# Mutating a nanobody against a bacterial antibiotic biosynthesis monooxygenase

Target, the monooxygenase: MTEPRLVIWVEFTLQPGTREQFLDSVKRNAASSVQGEPGCRRFDVMVPQDGEDTVNLYEIYDDEAAFQAHLQTPHFAKFKSTVTEMILDQKIARLNVWENV

Starting nanobody, numbered sequentially along the chain: QVQLQESGGGLVQAGGSLRLSCAVSGSGILIRETDWYRQAPGKQRELVASLTDLGTRYYADSVKGRFTITRDNAKNTVYLQMNSLKPEDTAVYYCHATISSVSDPLRRKPYWGQGTQVTVSS

Predicted complex (target, then binder):
Amino acid sequence: MTEPRLVIWVEFTLQPGTREQFLDSVKRNAASSVQGEPGCRRFDVMVPQDGEDTVNLYEIYDDEAAFQAHLQTPHFAKFKSTVTEMILDQKIARLNVWENV
Amino acid sequence: QVQLQESGGGLVQAGGSLRLSCAVSGSGILIRETDWYRQAPGKQRELVASLTDLGTRYYADSVKGRFTITRDNAKNTVYLQMNSLKPEDTAVYYCHATISSVSDPLRRKPYWGQGTQVTVSS
């Protein structure tokens, strides 16, 4: 069995009125991650169809080491510093890819 | 309730050292990530250092090699050791933590300390 890729699923709950600014920042982090990190395979930024102050991320990394490398990048640090006051809470789940069709 | 209390700030000459402490109080908590931010007058708050519960550390380029973030799990206390201090390090330093309840471990909430002043004289 080859190693399953790591999925990071994030749900942010944001201060009202900050979602547009949050999306601007996270899209830059997403682009830098996919373009600049060999271990980042996918980084989708999503909004719920019915929510106003929630953003979801779907991130795929080669493994845990690749995700830890992501956390040490300057673009992640800039994103984190920019948005920290906007976040009311977040949920983070780790999943293994079972089947990639 | 979760509270963060910083200590260890003060006035120090350039080239000197300080150790900042951030004590995290509360029952039934999981400290997922701890950070130090700083804010100089007229500037935006910047991330200085981070430490995750898995041991991953981050340092801003301006402090790499001079600052060290550590955690004492028995005391629920995070430290920032600041060596070779420069006047440019003058700022209010804020402790920040992302914390879960043991009963809801996937949901993380942010908490801030009140800040401690660090002043580095030339």
């Amino acid at each position: 069995m080859t190693e399953p890729r790591l999925v990071i699923w994030v749900e942010f709950t944001l201060q009202p009125g900050t979602r547009e600014q949050f999306l601007d920042s996270v899209k830059r982090n997403a682009a830098s991650s996919v373009q600049g990190e060999p271990g980042c395979r996918r980084f989708d930024v999503m909004v719920p169809q019915d929510g106003e102050d929630t953003v979801n991320l779907y991130e795929i990394y080669d493994d845990e080491a690749a995700f830890q490398a992501h956390l040490q990048t300057p673009h992640f640090a800039k994103f984190k510093s920019t948005v920290t006051e906007m976040i009311l809470d977040q949920k983070i789940a780790r999943l293994n890819v079972w089947e990639n069709v | 309730q979760v509270q963060l209390q910083e200590s260890g700030g003060g006035l120090v000459q350039a080239g000197g050292s300080l150790r900042l402490s951030c004590a995290v109080s509360g029952s039934g908590i999981l400290i997922r990530e701890t950070d130090w931010y700083r804010q100089a007058p007229g500037k935006q708050r910047e991330l200085v250092a981070s430490l995750t519960d898995l041991g991953t550390r981050y340092y801003a380029d301006s402090v790499k090699g001079r600052f060290t973030i550590t955690r004492d799990n028995a005391k629920n206390t995070v430290y920032l050791q600041m060596n070779s201090l420069k006047p440019e390090d003058t700022a209010v330093y804020y402790c920040h933590a992302t914390i879960s309840s043991v009963s809801d471990p996937l949901r993380r909430k942010p908490y801030w300390g009140q800040g401690t002043q660090v002043t580095v004289s030339s």

All structures and binding outcomes here were computed, not measured.

## Round 1: T56I and R107S

The binder's T56, in CDR2, hydrogen-bonded to target Q68 and lay against Q72. R107, in CDR3, formed a salt bridge with target D89 and rested on K91, despite their shared positive charge.

The predicted effect of the pair was weaker binding. The variant could not be placed reliably on the target. Losing the hydroxyl, the salt bridge or both may have been responsible.

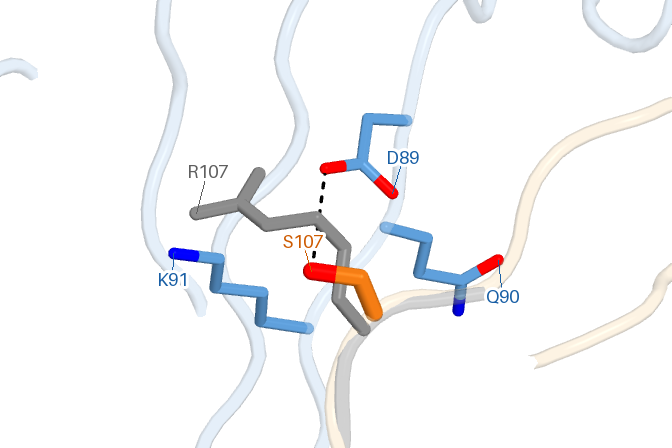
R107S near target D89, Q90 and K91, with the old side chain in gray, the new one in orange and target residues in blue. The close-ups each come from a single predicted structure, whose polar contacts are dashed; the discussion ignores those that don't recur across predictions.

## Round 2: D35Y, L54R and T56I

In CDR1, D35 formed a salt bridge with target K80. In CDR2, L54 grazed target E64, Q68 and R94, and T56 hydrogen-bonded to Q68.

According to the prediction, this variant bound worse than the incumbent, still the starting design. Its position was uncertain. Tyrosine could not replace the charge paired with K80, isoleucine lacked the hydroxyl, and arginine may have been repelled by R94.

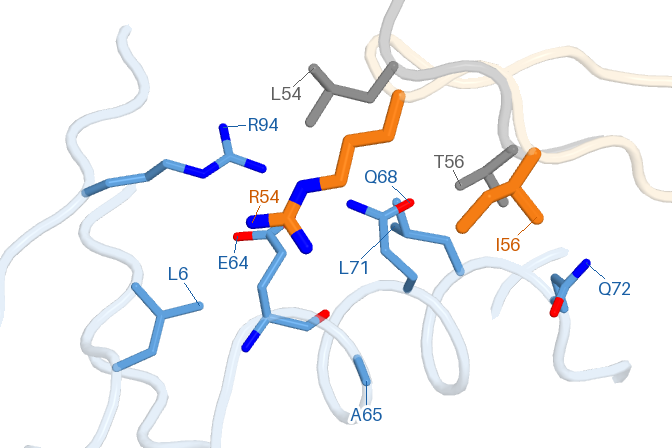
T56I and L54R, overlaid on the earlier pose, near target E64, Q68, Q72 and R94.

## Round 3: R107L

This time the binder's R107, which paired with D89 and lay against K91 on a target strand, was changed alone.

Given R107L, the model expected diminished binding. No dependable pose emerged. Leucine kept a long nonpolar surface but no charge, which suggested that the starting design relied on the salt bridge.

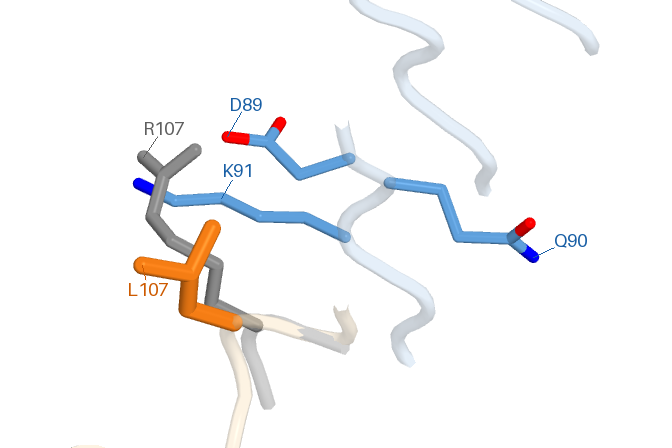
R107L, overlaid on the earlier pose, beside target D89, Q90 and K91.

## Round 4: Y58E and R107E

CDR2's Y58 rested against target Q72 and A77, while R107 supplied the positive partner for target D89.

With both glutamates, the nanobody was expected to be a far poorer binder than the incumbent. The model could not settle on a placement. Plausibly, E107 turned attraction to D89 into repulsion, while E58 offered less surface for packing than the ring had.

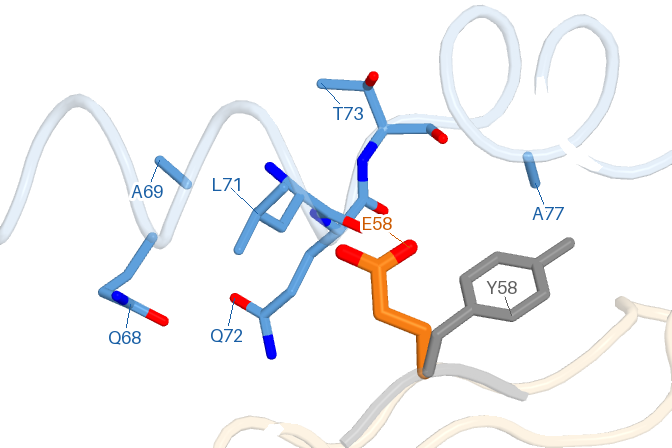
Y58E, overlaid on the earlier pose, near target L71, Q72 and A77.

## Round 5: L106Y, R107K and R108K

These CDR3 residues ran along the target strand. L106 made a backbone-to-backbone hydrogen bond with target I92, and R107 paired with D89. R108 bonded backbone to backbone with Q90, leaned on I92 and sat near the like-charged R94.

The computed effect was much weaker binding. No trustworthy structure was available to explain it. The lysines preserved both charges, so arginine's shape or the extra bulk at 106 may have mattered.

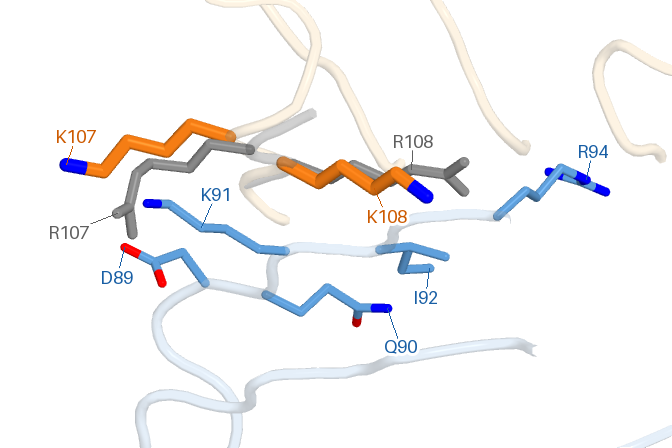
R107K and R108K, overlaid on the earlier pose, along target D89 to I92 and R94.

## Round 6: L106G

The binder's L106 held target I92 through a hydrogen bond between their backbones.

The L106G variant was predicted to bind worse than the incumbent, and its pose was unresolved. Glycine can make the same bond, but its flexibility may have made the loop harder to hold in a strand-like shape.

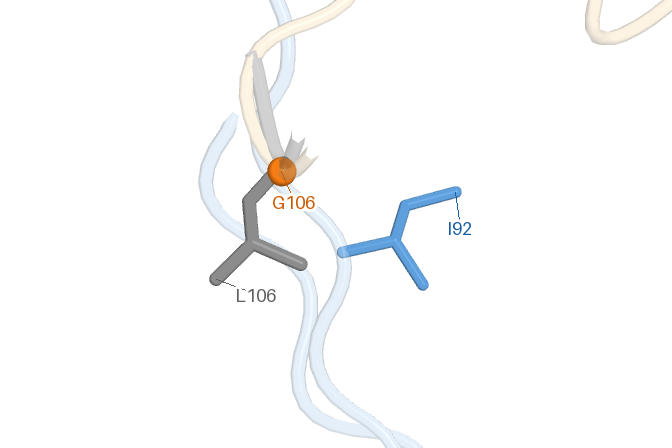
L106G beside target I92.

## Round 7: R32Y and R108Y

CDR1's R32 had no persistent contact with the target. R108 bonded to the backbone of target Q90 and touched I92, with its charge close to R94.

Given the two tyrosines, the model expected greatly improved binding, and this variant became the incumbent. Y108 kept the backbone bond and the I92 contact without the charge near R94. Y32 also settled against I92, and the binder's L54 gained contact with target E64. Relieved repulsion and better burial of a hydrophobic strand residue were both reasonable explanations, though neither mutation was tested alone.

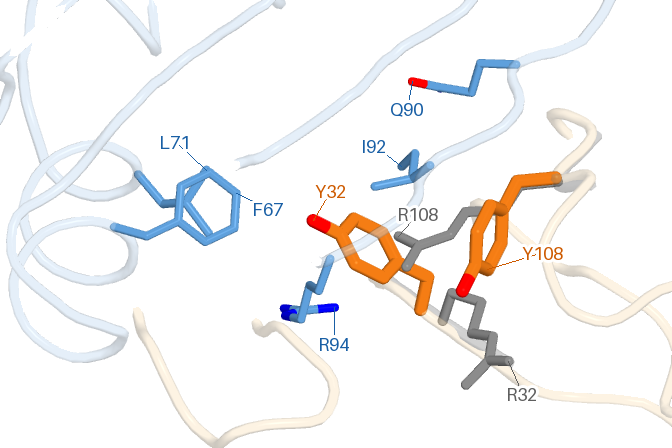
R32Y and R108Y near target Q90, I92 and R94.

## Round 8: Y58F, L106H and R107E

In the new incumbent, Y58 lay against target A77, L106 bonded to the backbone of I92, and R107 paired with D89.

This combination was modelled as a far poorer binder than the incumbent. Its placement was unreliable. As in round 4, an acid facing D89 was a natural suspect, but the other mutations could have contributed.

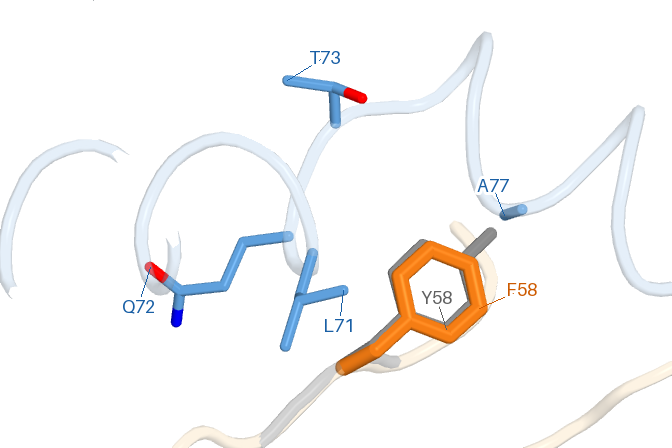
Y58F, overlaid on the earlier pose, near target Q72 and A77.

## Round 9: D35A, T56L and Y58N

The binder's D35 paired with target K80. T56 hydrogen-bonded to Q68 and touched both Q68 and Q72, while Y58 covered A77.

The expected effect was a large weakening of binding. A35 made no lasting contact, L56 lay against target L71 and Q72, and N58 hydrogen-bonded to the L71 backbone. The binder's L47 gained a backbone hydrogen bond to target S81, but S50 lost its bond to K80, and L54 left E64 and Q68. The new contacts apparently could not make up for those lost at K80 and Q68.

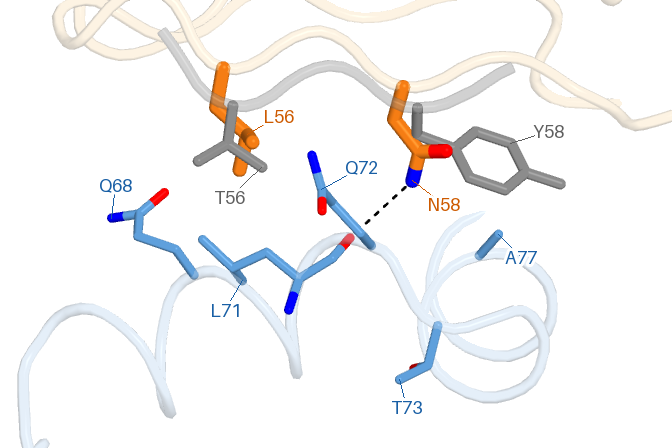
T56L and Y58N near target Q68, L71, Q72 and A77.

## Round 10: T56S

The binder's T56 gave target Q68 a hydrogen bond and sat against Q68 and Q72.

According to the prediction, T56S bound about as well as the incumbent, which stayed in place. Serine kept those contacts, although neighboring R57 lost its backbone hydrogen bond to target Q72. Threonine's methyl group seemed dispensable as long as the hydroxyl remained.

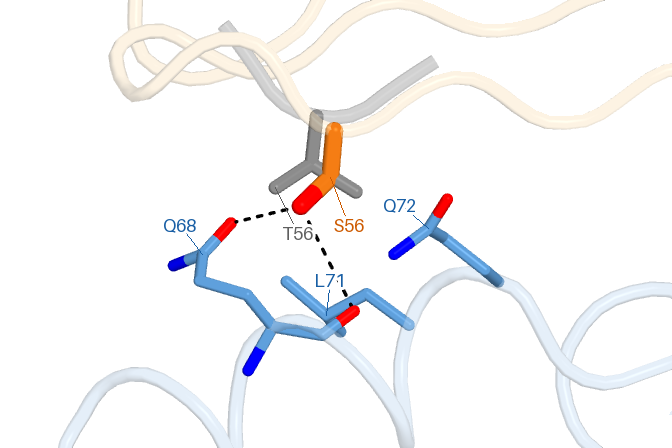
T56S beside target Q68, L71 and Q72.

## Round 11: E33V, R57T and K109R

CDR1's E33 formed a salt bridge with target K80, and CDR2's R57 made a backbone hydrogen bond to Q72. CDR3's K109 only brushed L88 and D89.

Given these mutations, the model expected improved binding, and all three were carried forward. V33 hardly reached K80, T57 kept the backbone bond, and R109 remained peripheral. The contacts did not explain the gain. The E33 salt bridge appeared expendable, perhaps because D35 still paired with K80.

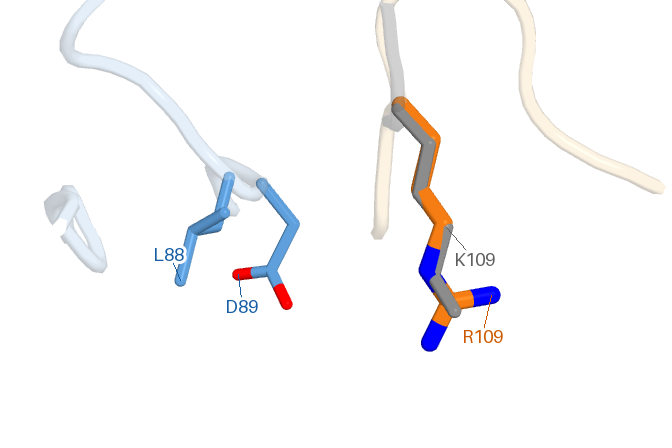
K109R near target L88 and D89.

## Round 12: T52F

The binder's T52, in CDR2, hydrogen-bonded to target Q68.

With T52F, the nanobody was predicted to be a better binder than the incumbent, and replaced it. The ring nestled against target L71 and F76, and framework L47 gained contact with K80. Covering this hydrophobic patch was probably worth more than the lost hydrogen bond, especially with T56 still serving Q68.

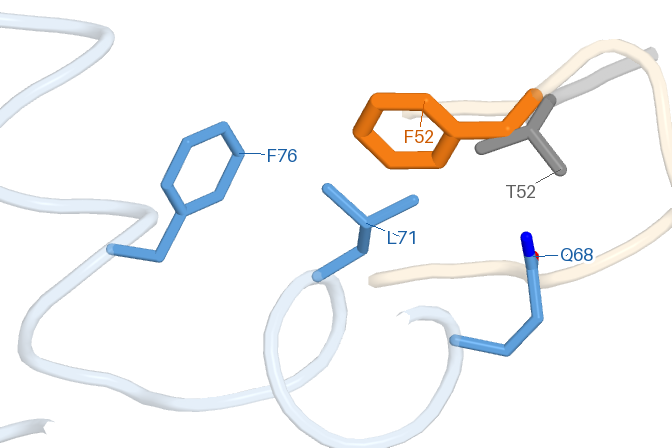
T52F near target Q68, L71 and F76.

## Round 13: R107L

The binder's R107 still formed a salt bridge with target D89 and rested on K91, now within a design carrying the mutations of rounds 7, 11 and 12.

Predicted binding got neither stronger nor weaker, so arginine stayed. L107 lay against both D89 and K91. The same mutation had been unfavorable in round 3, so the intervening changes may have made the interface less dependent on this salt bridge.

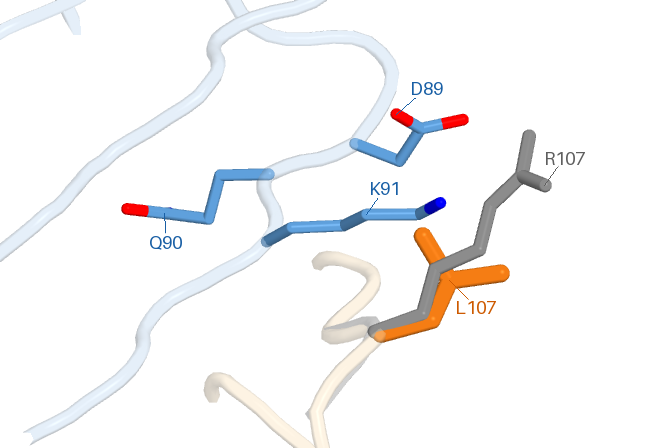
R107L beside target D89, Q90 and K91.

## Round 14: F52L and T98L

The binder's F52 covered target L71 and F76, while T98, in CDR3, just skimmed Q90.

This variant was predicted to bind worse than the incumbent. L52 touched L71, F76 and K80, and L98 remained marginal. The binder's D53 gained a hydrogen bond to Q68 and a salt bridge with R94, but also approached the like-charged E64, and T56 no longer rested on Q68. Leucine may have fitted the patch less well than a ring, although T98L could also have been responsible.

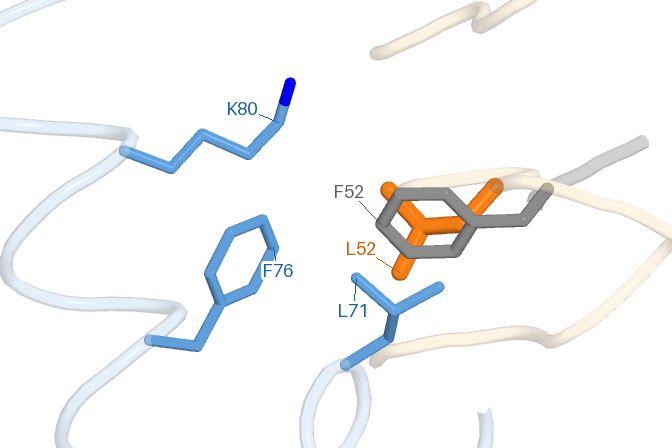
F52L against target L71, F76 and K80.

## Round 15: V33Y and Y108P

The binder's V33 made only slight contact with target K80. Y108 bonded to the backbone of Q90 and lay against I92.

Given this pair, the model expected sharply diminished binding. It found no convincing pose. Proline has no backbone NH and fits poorly in strands, so it probably disrupted the pairing. The bulkier Y33 may also have crowded K80.

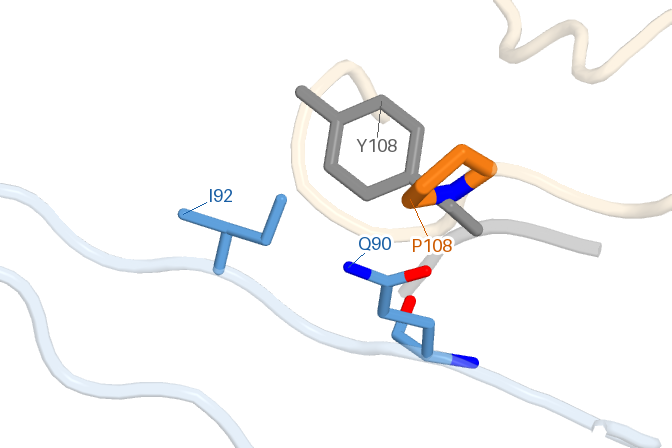
Y108P beside target Q90 and I92.

## Round 16: T56D, Y58G and Y108D

The binder's T56 engaged target Q68 and Q72, Y58 covered A77, and Y108 held Q90 and I92.

This triple mutant was computed to be a far poorer binder than the incumbent, with no well-defined position. It lacked two aromatic surfaces and put an acid at a position facing hydrophobic I92, either of which could have been costly.

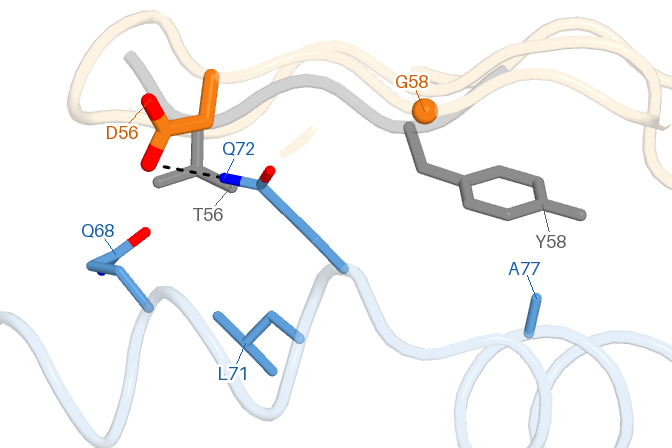
T56D and Y58G near target Q68, L71, Q72 and A77.

## Round 17: L54Y, T57P and Y108F

The binder's L54 touched target E64 and Q68, and T57 made a backbone hydrogen bond to Q72. Y108 paired with Q90 and leaned on I92.

The predicted effect was weaker binding. F108 preserved the tyrosine's contacts, but Y54 touched only Q68, P57 lost the backbone bond, and T56 came away from Q68. That pattern pointed toward a disturbed CDR2 rather than the missing hydroxyl at 108.

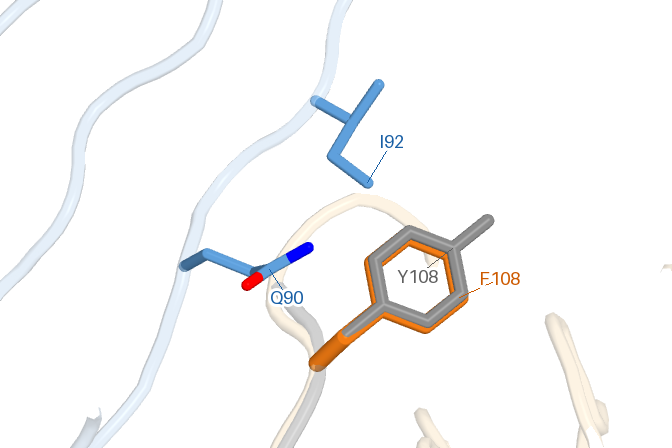
Y108F beside target Q90 and I92.

## The final design and what the predictions favor

The best design was the incumbent from round 12, carrying R32Y, E33V, T52F, R57T, R108Y and K109R. It had a confidently modelled interface and was predicted to bind far better than the start.

Final sequence: QVQLQESGGGLVQAGGSLRLSCAVSGSGILIYVTDWYRQAPGKQRELVASLFDLGTTYYADSVKGRFTITRDNAKNTVYLQMNSLKPEDTAVYYCHATISSVSDPLRYRPYWGQGTQVTVSS

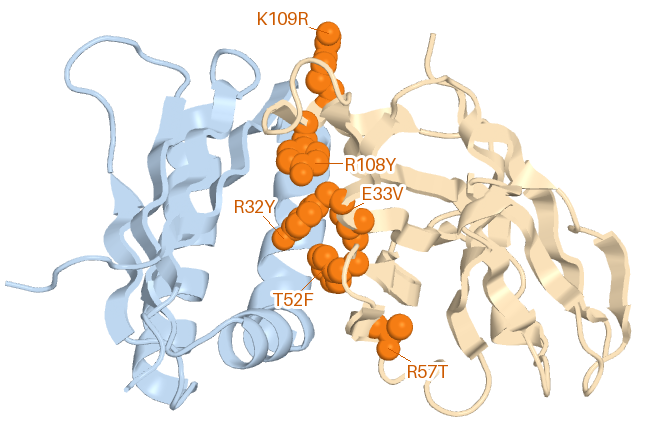
The final complex, with the target in pale blue, the binder in pale orange and side chains that differ from the start as orange spheres.

Along the target's strand, the predictions favored backbone pairing from binder positions 106 and 108 to I92 and Q90. They preferred leucine at 106 and, as a pair, tyrosines at 32 and 108 around I92. Arginine at 107 suited D89, though leucine matched it in the improved design.

On the target's helical face, they favored an aromatic ring at binder position 52 over L71 and F76. The best design also kept leucine at 54 against E64 and Q68, a small hydroxyl side chain at 56 for Q68, a backbone bond from 57 to Q72, tyrosine at 58 over A77, and aspartate at 35 for K80. Unmutated binder residues completed the interface: Y37, H96 and W112 around target T84, L47 on K80, and R45 paired with E85.

The clearest thing to avoid was glycine at binder position 106. Acids at 107 or 108, proline at 57 or 108, aliphatic replacements at 56, and loss of D35 also accompanied weaker predicted binding, though only in combination with other mutations.